The target is an addiction module antidote protein of the HigA family.

Target sequence: MKKKLHPVHPGEVLWEEFLKPMGISQNRLAVNIGVPPRRINEIVLGKRGITADTALRLAKFFGASAEFWLGLQSQYDLDVTAEELGERLEQEVRAYANAV

Starting binder sequence: MTRRERFEEALESSYRNGKLEDDKFELLMRLFESAVSSNDPEQLDIQLEGLERILRNAVRRKAERDAAARNQ

Predicted starting complex, target first:
Amino acid sequence: MKKKLHPVHPGEVLWEEFLKPMGISQNRLAVNIGVPPRRINEIVLGKRGITADTALRLAKFFGASAEFWLGLQSQYDLDVTAEELGERLEQEVRAYANAV
Amino acid sequence: MTRRERFEEALESSYRNGKLEDDKFELLMRLFESAVSSNDPEQLDIQLEGLERILRNAVRRKAERDAAARNQ
């Protein structure tokens, strides 16, 4: 009964904290940063991750750092993968510092 | 106080004082907890900078909406 929280996809942040409050459509963002509209839509829907290319474009347009966007993506990937691995990580990998 | 502690206090205070809506508070708290859980101090600092900006903007936009609503 532990964790029921969903990992936060960077697309949720893009939509909820940037596009929606600023009144910027997904299509308008895509045009302004020079990417296909489908890329933005898939990111917002959580079907596509943010790459370094996209992070640099978002950072330039919104004024935040590319490292912010990549950090959101990295943490999302870790959260999802840790949930998928469950106990397998502990079972399959032994920490070097604990080896004799 | 650390930057992390200052952000958490600012987020909770903004919500407690009615300056931040429930959905924005919940999202920012989820992002904050995720950033803290990484145990990467450099990444945490980068994330906090972005979250501070998001919080500041959310508080400002709510104040603008509230002012507009009072005059309508």
């Amino acid at each position: 009964m532990k964790k029921k929280l969903h990992p936060v996809h960077p697309g949720e942040v893009l939509w909820e904290e940037f596009l929606k409050p600023m009144g910027i459509s997904q299509n308008r963002l895509a045009v302004n940063i020079g990417v296909p509209p489908r890329r933005i839509n898939e990111i917002v829907l959580g079907k596509r991750g943010i790459t370094a290319d996209t992070a640099l474009r978002l950072a330039k347009f919104f004024g935040a750092s590319a490292e912010f966007w990549l950090g959101l993506q990295s943490q999302y990937d870790l959260d999802v993968t840790a949930e998928e691995l469950g106990e397998r990580l502990e079972q399959e990998v032994r920490a070097y510092a604990n080896a004799v | 106080m650390t930057r992390r502690e200052r952000f958490e206090e600012a987020l909770e205070s903004s919500y407690r004082n009615g300056k931040l809506e429930d959905d924005k508070f919940e999202l920012l708290m989820r992002l904050f907890e995720s950033a803290v859980s990484s145990n990467d101090p450099e990444q945490l600092d980068i994330q906090l900078e972005g979250l501070e900006r998001i919080l500041r903007n959310a508080v400002r936009r709510k104040a603008e909406r509230d002012a507009a609503a009072r005059n309508q």

All the effects described here are judged at the interface of computer-predicted structures, and none is measured.

Q: What does Q43M/Q47Y/R61Y, all on the binder's helix 3, do to the starting design?

A: The variant is expected to be a much weaker binder. Q47 lies against the target's F68 and G71 and hydrogen-bonds to the F68 backbone; tyrosine leaves F68 and bonds to the G71 backbone instead. M43 only grazes target E67 and G71, as glutamine does, and Y61 keeps the arginine's contact with target P21. The clearest change is at 47, but no single swap can be blamed.

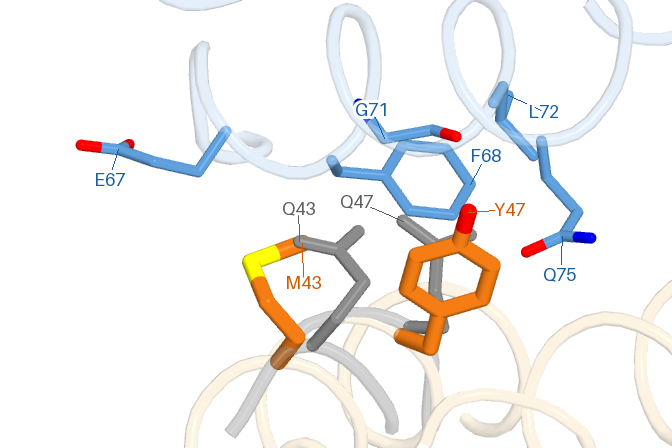
Q47Y and Q43M near target E67, F68 and G71, with old side chains gray, new ones orange and target residues blue. In every panel, a dashed line is a polar contact in that particular model; the text follows the consensus of the predictions, so the two can differ.

Q: How does K24L/R30G on helix 2 fare, together with I54V on helix 3?

A: Predicted affinity is much lower. L24 gives up the lysine's salt bridge to target E17 and hydrogen bond to the E16 backbone. Glycine erases the hold of R30 on target H6, V8 and E12, and may loosen the helix. V54 keeps target E17 and F18 and adds F68, but the pose shifts, and binder L31 loses target V8 and V13.

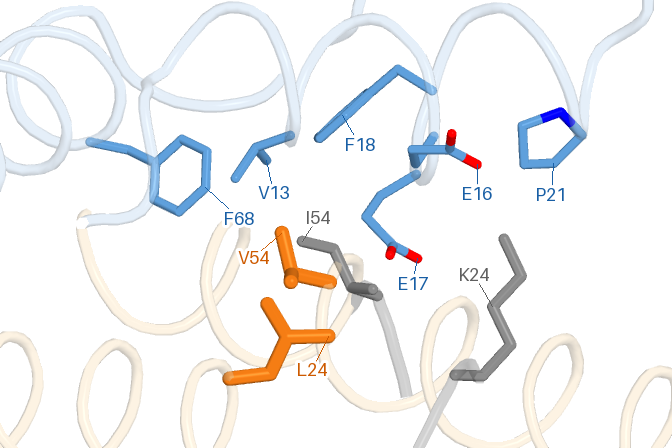
I54V and K24L beside target E16, E17, F18 and F68.

Q: What about K24T/S38A/G50D?

A: A much weaker binder is expected, and the complex cannot be modelled reliably. S38, in a binder loop, only skims target Q75. G50, on helix 3, sits near target F68, so aspartate may force bulk and charge against an aromatic ring, though that remains an inference.

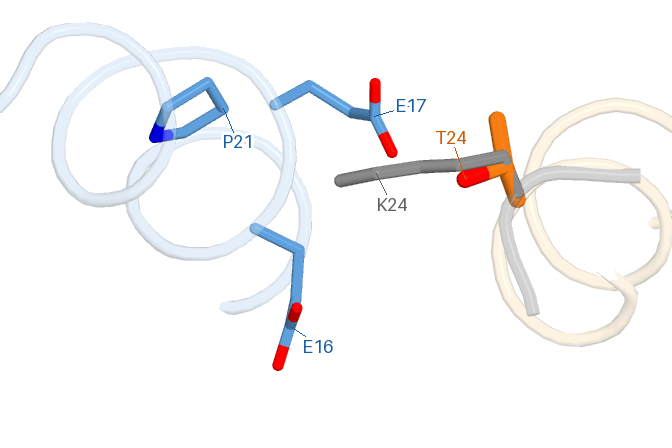
K24T with target E16, E17 and P21.

Q: What does Q47Y do alone?

A: It lowers predicted affinity. Tyrosine again trades the F68 contacts for a hydrogen bond to the target's G71 backbone, and here also reaches L72 and Q75. Touching more residues need not help: the rigid ring may simply fit this spot poorly.

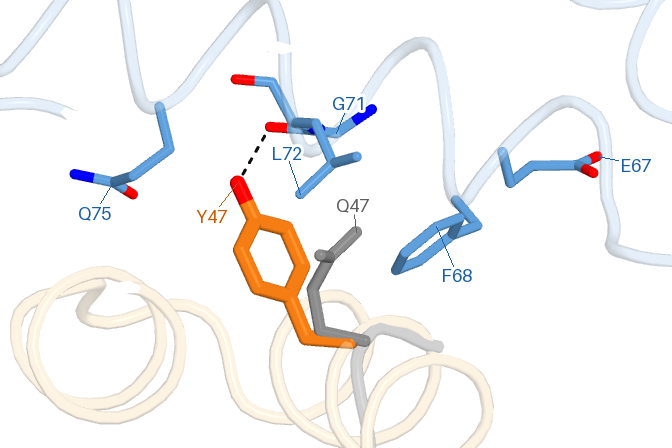
Q47Y among target F68, G71, L72 and Q75.

Q: Where does S34Q/G50L/R53T lead?

A: To much lower predicted affinity, with no dependable placement of the binder. In the baseline, S34 on helix 2 hydrogen-bonds to target D79, and R53 on helix 3 to the target's F62 backbone. Both bonds are put at risk, and position 50 again gains bulk near target F68.

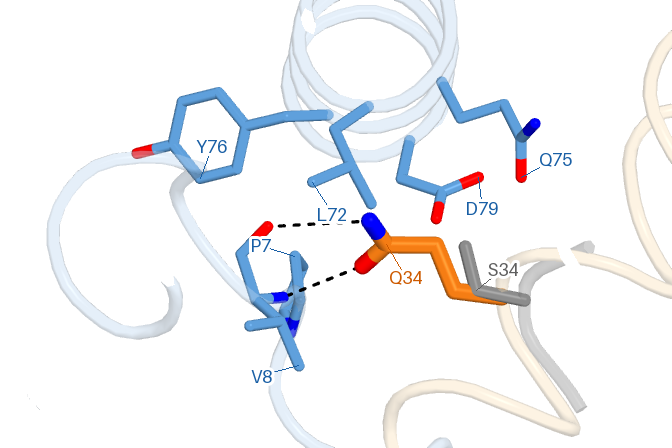
S34Q near target Q75, Y76 and D79.

Q: Does L27I/I46K change the picture?

A: This pair is expected to make a weaker binder. L27, on helix 2, rests against target V8, E12 and E17, whereas isoleucine, branching nearer the backbone, reaches only V8. On helix 3, I46 covers target E67 and F68; lysine touches S65 and E67 but leaves F68 and forms no salt bridge. Either loss of nonpolar contact could matter.

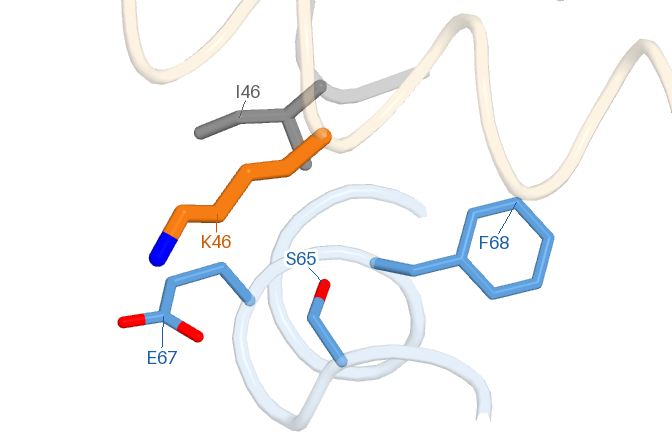
I46K beside target S65, E67 and F68.

Q: What happens with K24V alone?

A: Predicted affinity is about the same, and the baseline stays. Valine hardly reaches target E17, so the salt bridge and the bond to the E16 backbone are gone at little apparent cost. Perhaps these links gain little over contact with water. The earlier losses involving position 24 may therefore owe more to the accompanying swaps.

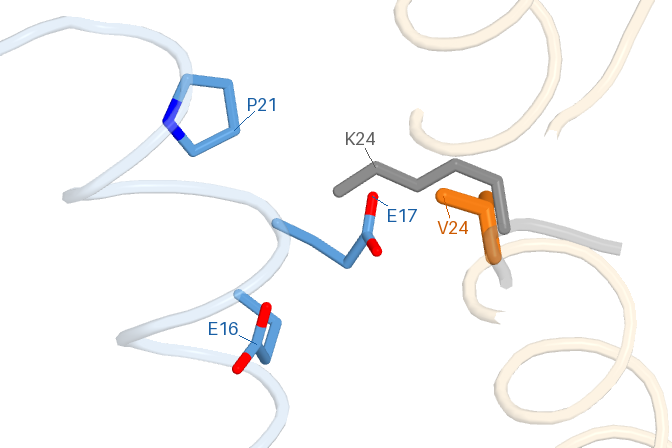
K24V facing target E16 and E17.

Q: And if the round combines K24N/I46K/R61L?

A: The result is expected to be a much weaker binder, with no trustworthy model of the complex. The swaps alter side chains that meet target E17, F68 and P21, respectively. I46K has already appeared in a weaker variant, but its share here is unknown.

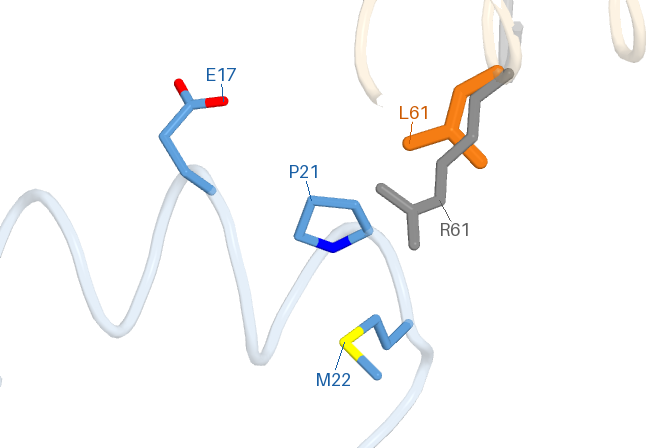
R61L, overlaid on the baseline pose, near target E17, P21 and M22.

Q: What does Q47L do?

A: Predicted affinity is much higher, and this becomes the baseline. Leucine gives up the hydrogen bond to the F68 backbone but nestles against target F68, G71 and L72. Binder S34 and Q43 also gain hydrogen bonds to target Q75. Glycine's missing side chain leaves room between nonpolar neighbours, which leucine plausibly fills better than polar glutamine or bulky tyrosine.

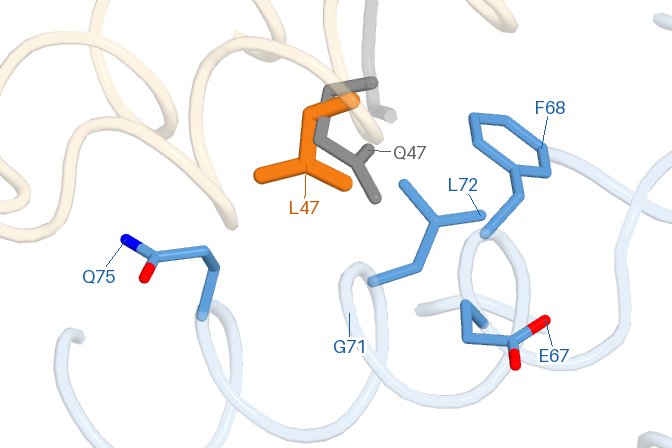
Q47L among target F68, G71, L72 and Q75.

Q: How does R30F/R61D compare with this baseline?

A: It is expected to be a much weaker binder, and its position on the target is uncertain. Baseline R30 lies along target L5 and V8, hydrogen-bonds to the H6 and P7 backbone, and forms a salt bridge with E12. Phenylalanine cannot supply those polar links. D61 also brings negative charge toward an already acidic surface.

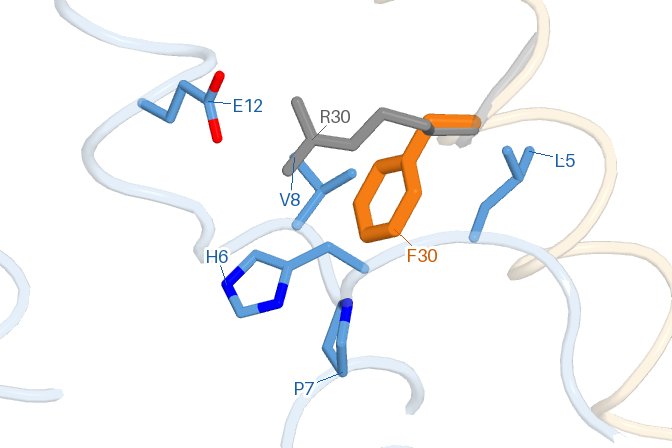
R30F, overlaid on the baseline pose, with target L5, H6, P7, V8 and E12.

Q: What comes of L47R?

A: Predicted affinity is much lower. Arginine keeps only target G71, losing F68 and L72, and the hydrogen bonds from binder S34 and Q43 to target Q75 vanish, as does that from S34 to D79. A long, charged side chain seems to suit this nonpolar patch badly and to unsettle its neighbours.

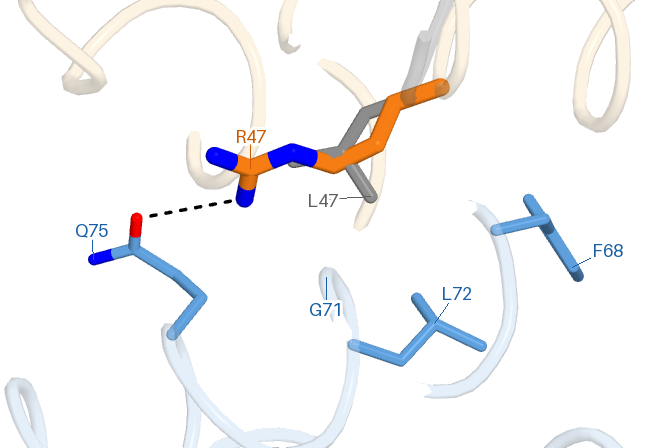
L47R near target F68, G71, L72 and Q75.

Q: What is the effect of L31A/R61M?

A: A weaker binder is expected. L31, on helix 2, leans on target V8 and V13, while alanine scarcely reaches V8. Binder L27 also loses V8, and L47 loses target F68. Since M61 still meets target P21, the thinner hydrophobic packing around 31 is the likelier cause, though it is not isolated.

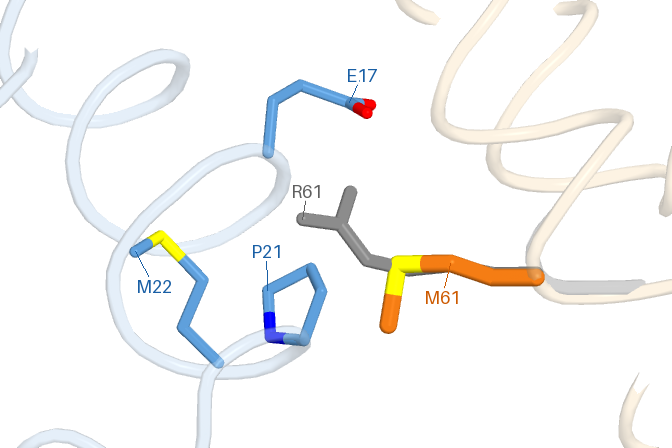
R61M beside target E17, P21 and M22.

Q: Suppose the swaps are R30F/R53Q?

A: Predicted affinity is much lower. F30 touches target P7 and V8 but lacks the backbone hydrogen bonds and E12 salt bridge. The shorter Q53 loses the bonds to the target's F62 and G63 backbone. Binder L27 and L31 also lose contacts. Both arginines probably matter for their reach and hydrogen-bond donors.

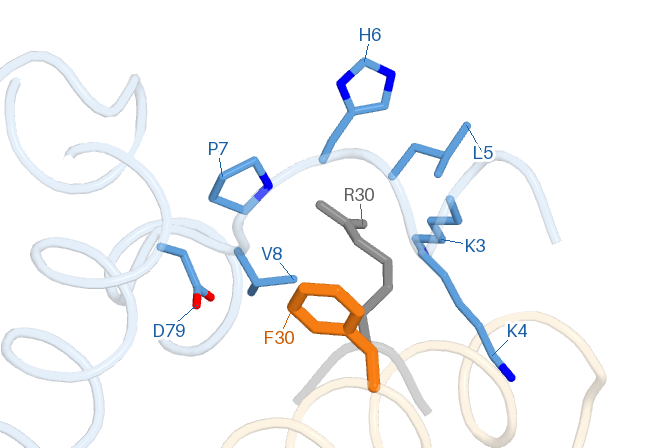
R30F along target L5, H6, P7 and V8.

Q: How does R4K/K24H/Q43L turn out?

A: It is expected to be a stronger binder, and all three swaps carry forward. H24 lies against target E17 and hydrogen-bonds to it, replacing the salt bridge. L43 exchanges a hydrogen bond to target Q75 for contact with G71, while binder S34 settles against Q75. Position 4, on helix 1, has no lasting target contact either way. The gain belongs to the set.

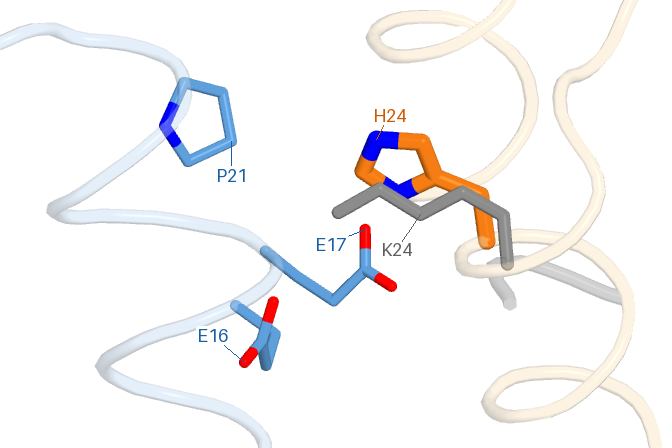
K24H with target E16, E17 and P21.

Q: What about S37K/S38T, where helix 2 meets the loop?

A: Predicted affinity is higher, making this the baseline. Neither serine holds the target steadily, but K37 forms a salt bridge with target D79 and T38 brushes Q75. Packing rearranges too: binder R30 gains target L5 and I46 gains F68, while S34, L43 and L47 give up packing against Q75, G71 and F68, respectively. The new charge pair is a plausible, though unisolated, reason for the gain.

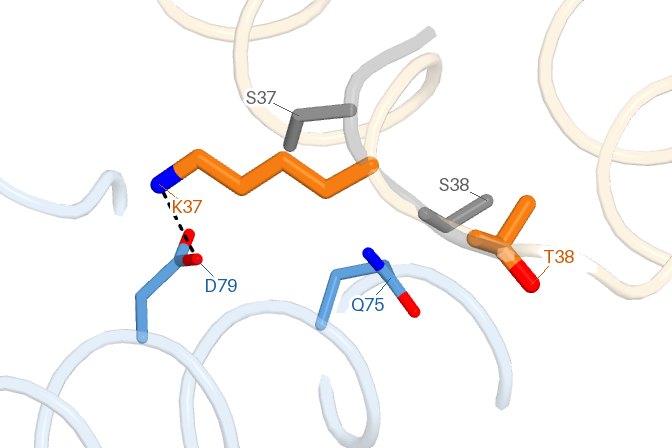
S37K and S38T beside target Q75 and D79.

Q: What follows from L31Q/L51M?

A: A much weaker binder is expected, and no reliable complex emerges. Glutamine puts a polar amide where leucine meets target V8 and V13, consistent with a need for hydrophobic bulk there. L51, on helix 3, only grazes target F68, but methionine could disturb the binder's own packing.

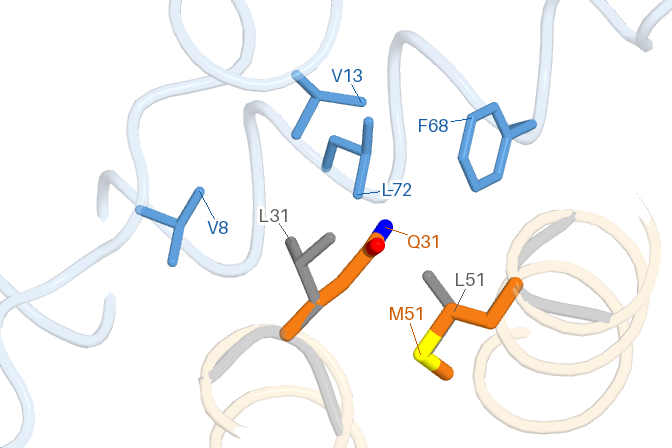
L31Q and L51M, overlaid on the baseline pose, near target V8, V13, F68 and L72.

Q: How does S34Y/T38S/L47K fare?

A: Predicted affinity is much lower, and the binding arrangement is unresolved. Tyrosine replaces a small serine that hydrogen-bonds to target D79 and, through the backbone, to Q75. Lysine puts charge where L47 meets target G71, L72 and Q75, recalling L47R. T38S changes only a glancing contact.

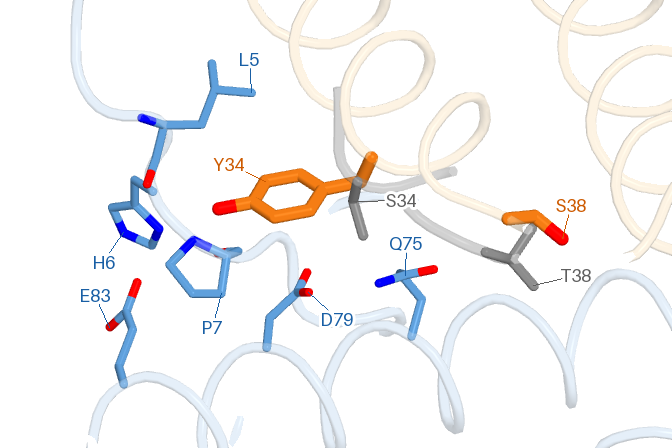
S34Y and T38S near target Q75, D79 and E83.

Q: What does H24F/R30H do?

A: It is expected to make a much weaker binder. F24 stays against target E17 without the hydrogen bond. H30 keeps target L5 and V8 but loses the H6 backbone bond and E12 salt bridge, and binder L27 loses E12 too. Given the earlier tolerance of valine at 24, losing the arginine is the likelier cause.

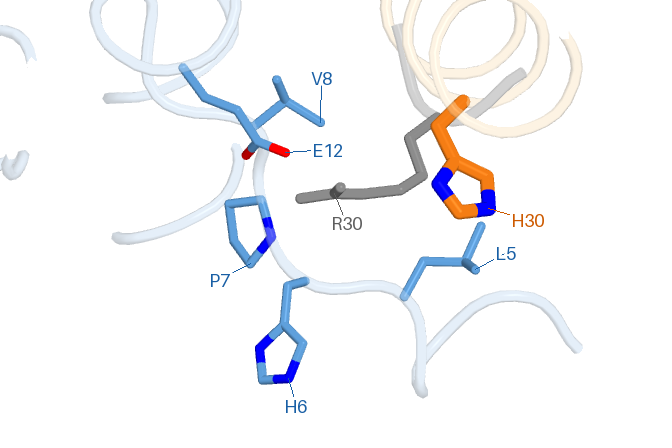
R30H with target L5, H6, V8 and E12.

The best design overall carries R4K/K24H/S37K/S38T/Q43L/Q47L. Its interface is confidently modelled, and its predicted affinity is much higher than the starting design's.

Final binder sequence: MTRKERFEEALESSYRNGKLEDDHFELLMRLFESAVKTNDPELLDILLEGLERILRNAVRRKAERDAAARNQ

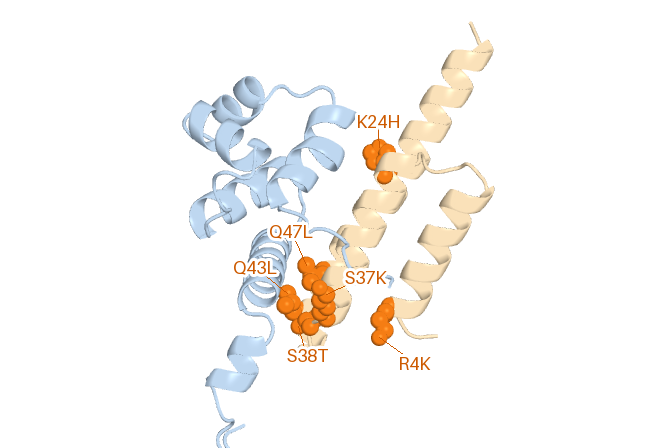
The final complex, with the target pale blue, the binder pale orange and side chains that differ from the start as orange spheres.

The predictions favor a hydrophobic centre on binder helices 2 and 3. The firmest evidence is for leucine at 47, against target G71 and L72, where glutamine, tyrosine and arginine all do worse. Combined swaps also support keeping L27 and L31 over target V8 and V13, and I46 and I54 around target F68 and F18.

Around that centre, the predictions favor long, positive side chains: R30 for target E12 and the H6 backbone, R53 for the F62 and G63 backbone, and K37 for D79. A small hydrogen-bonding serine suits 34. Position 24 appears more tolerant, with histidine in the best design, while R61 stays against target P21 without an isolated test. The changes to avoid are charge or a bulky ring at 47, small or polar residues at 31, and replacing R30. Bulk at 34 or 50 also looks risky, though it is seen only alongside other swaps.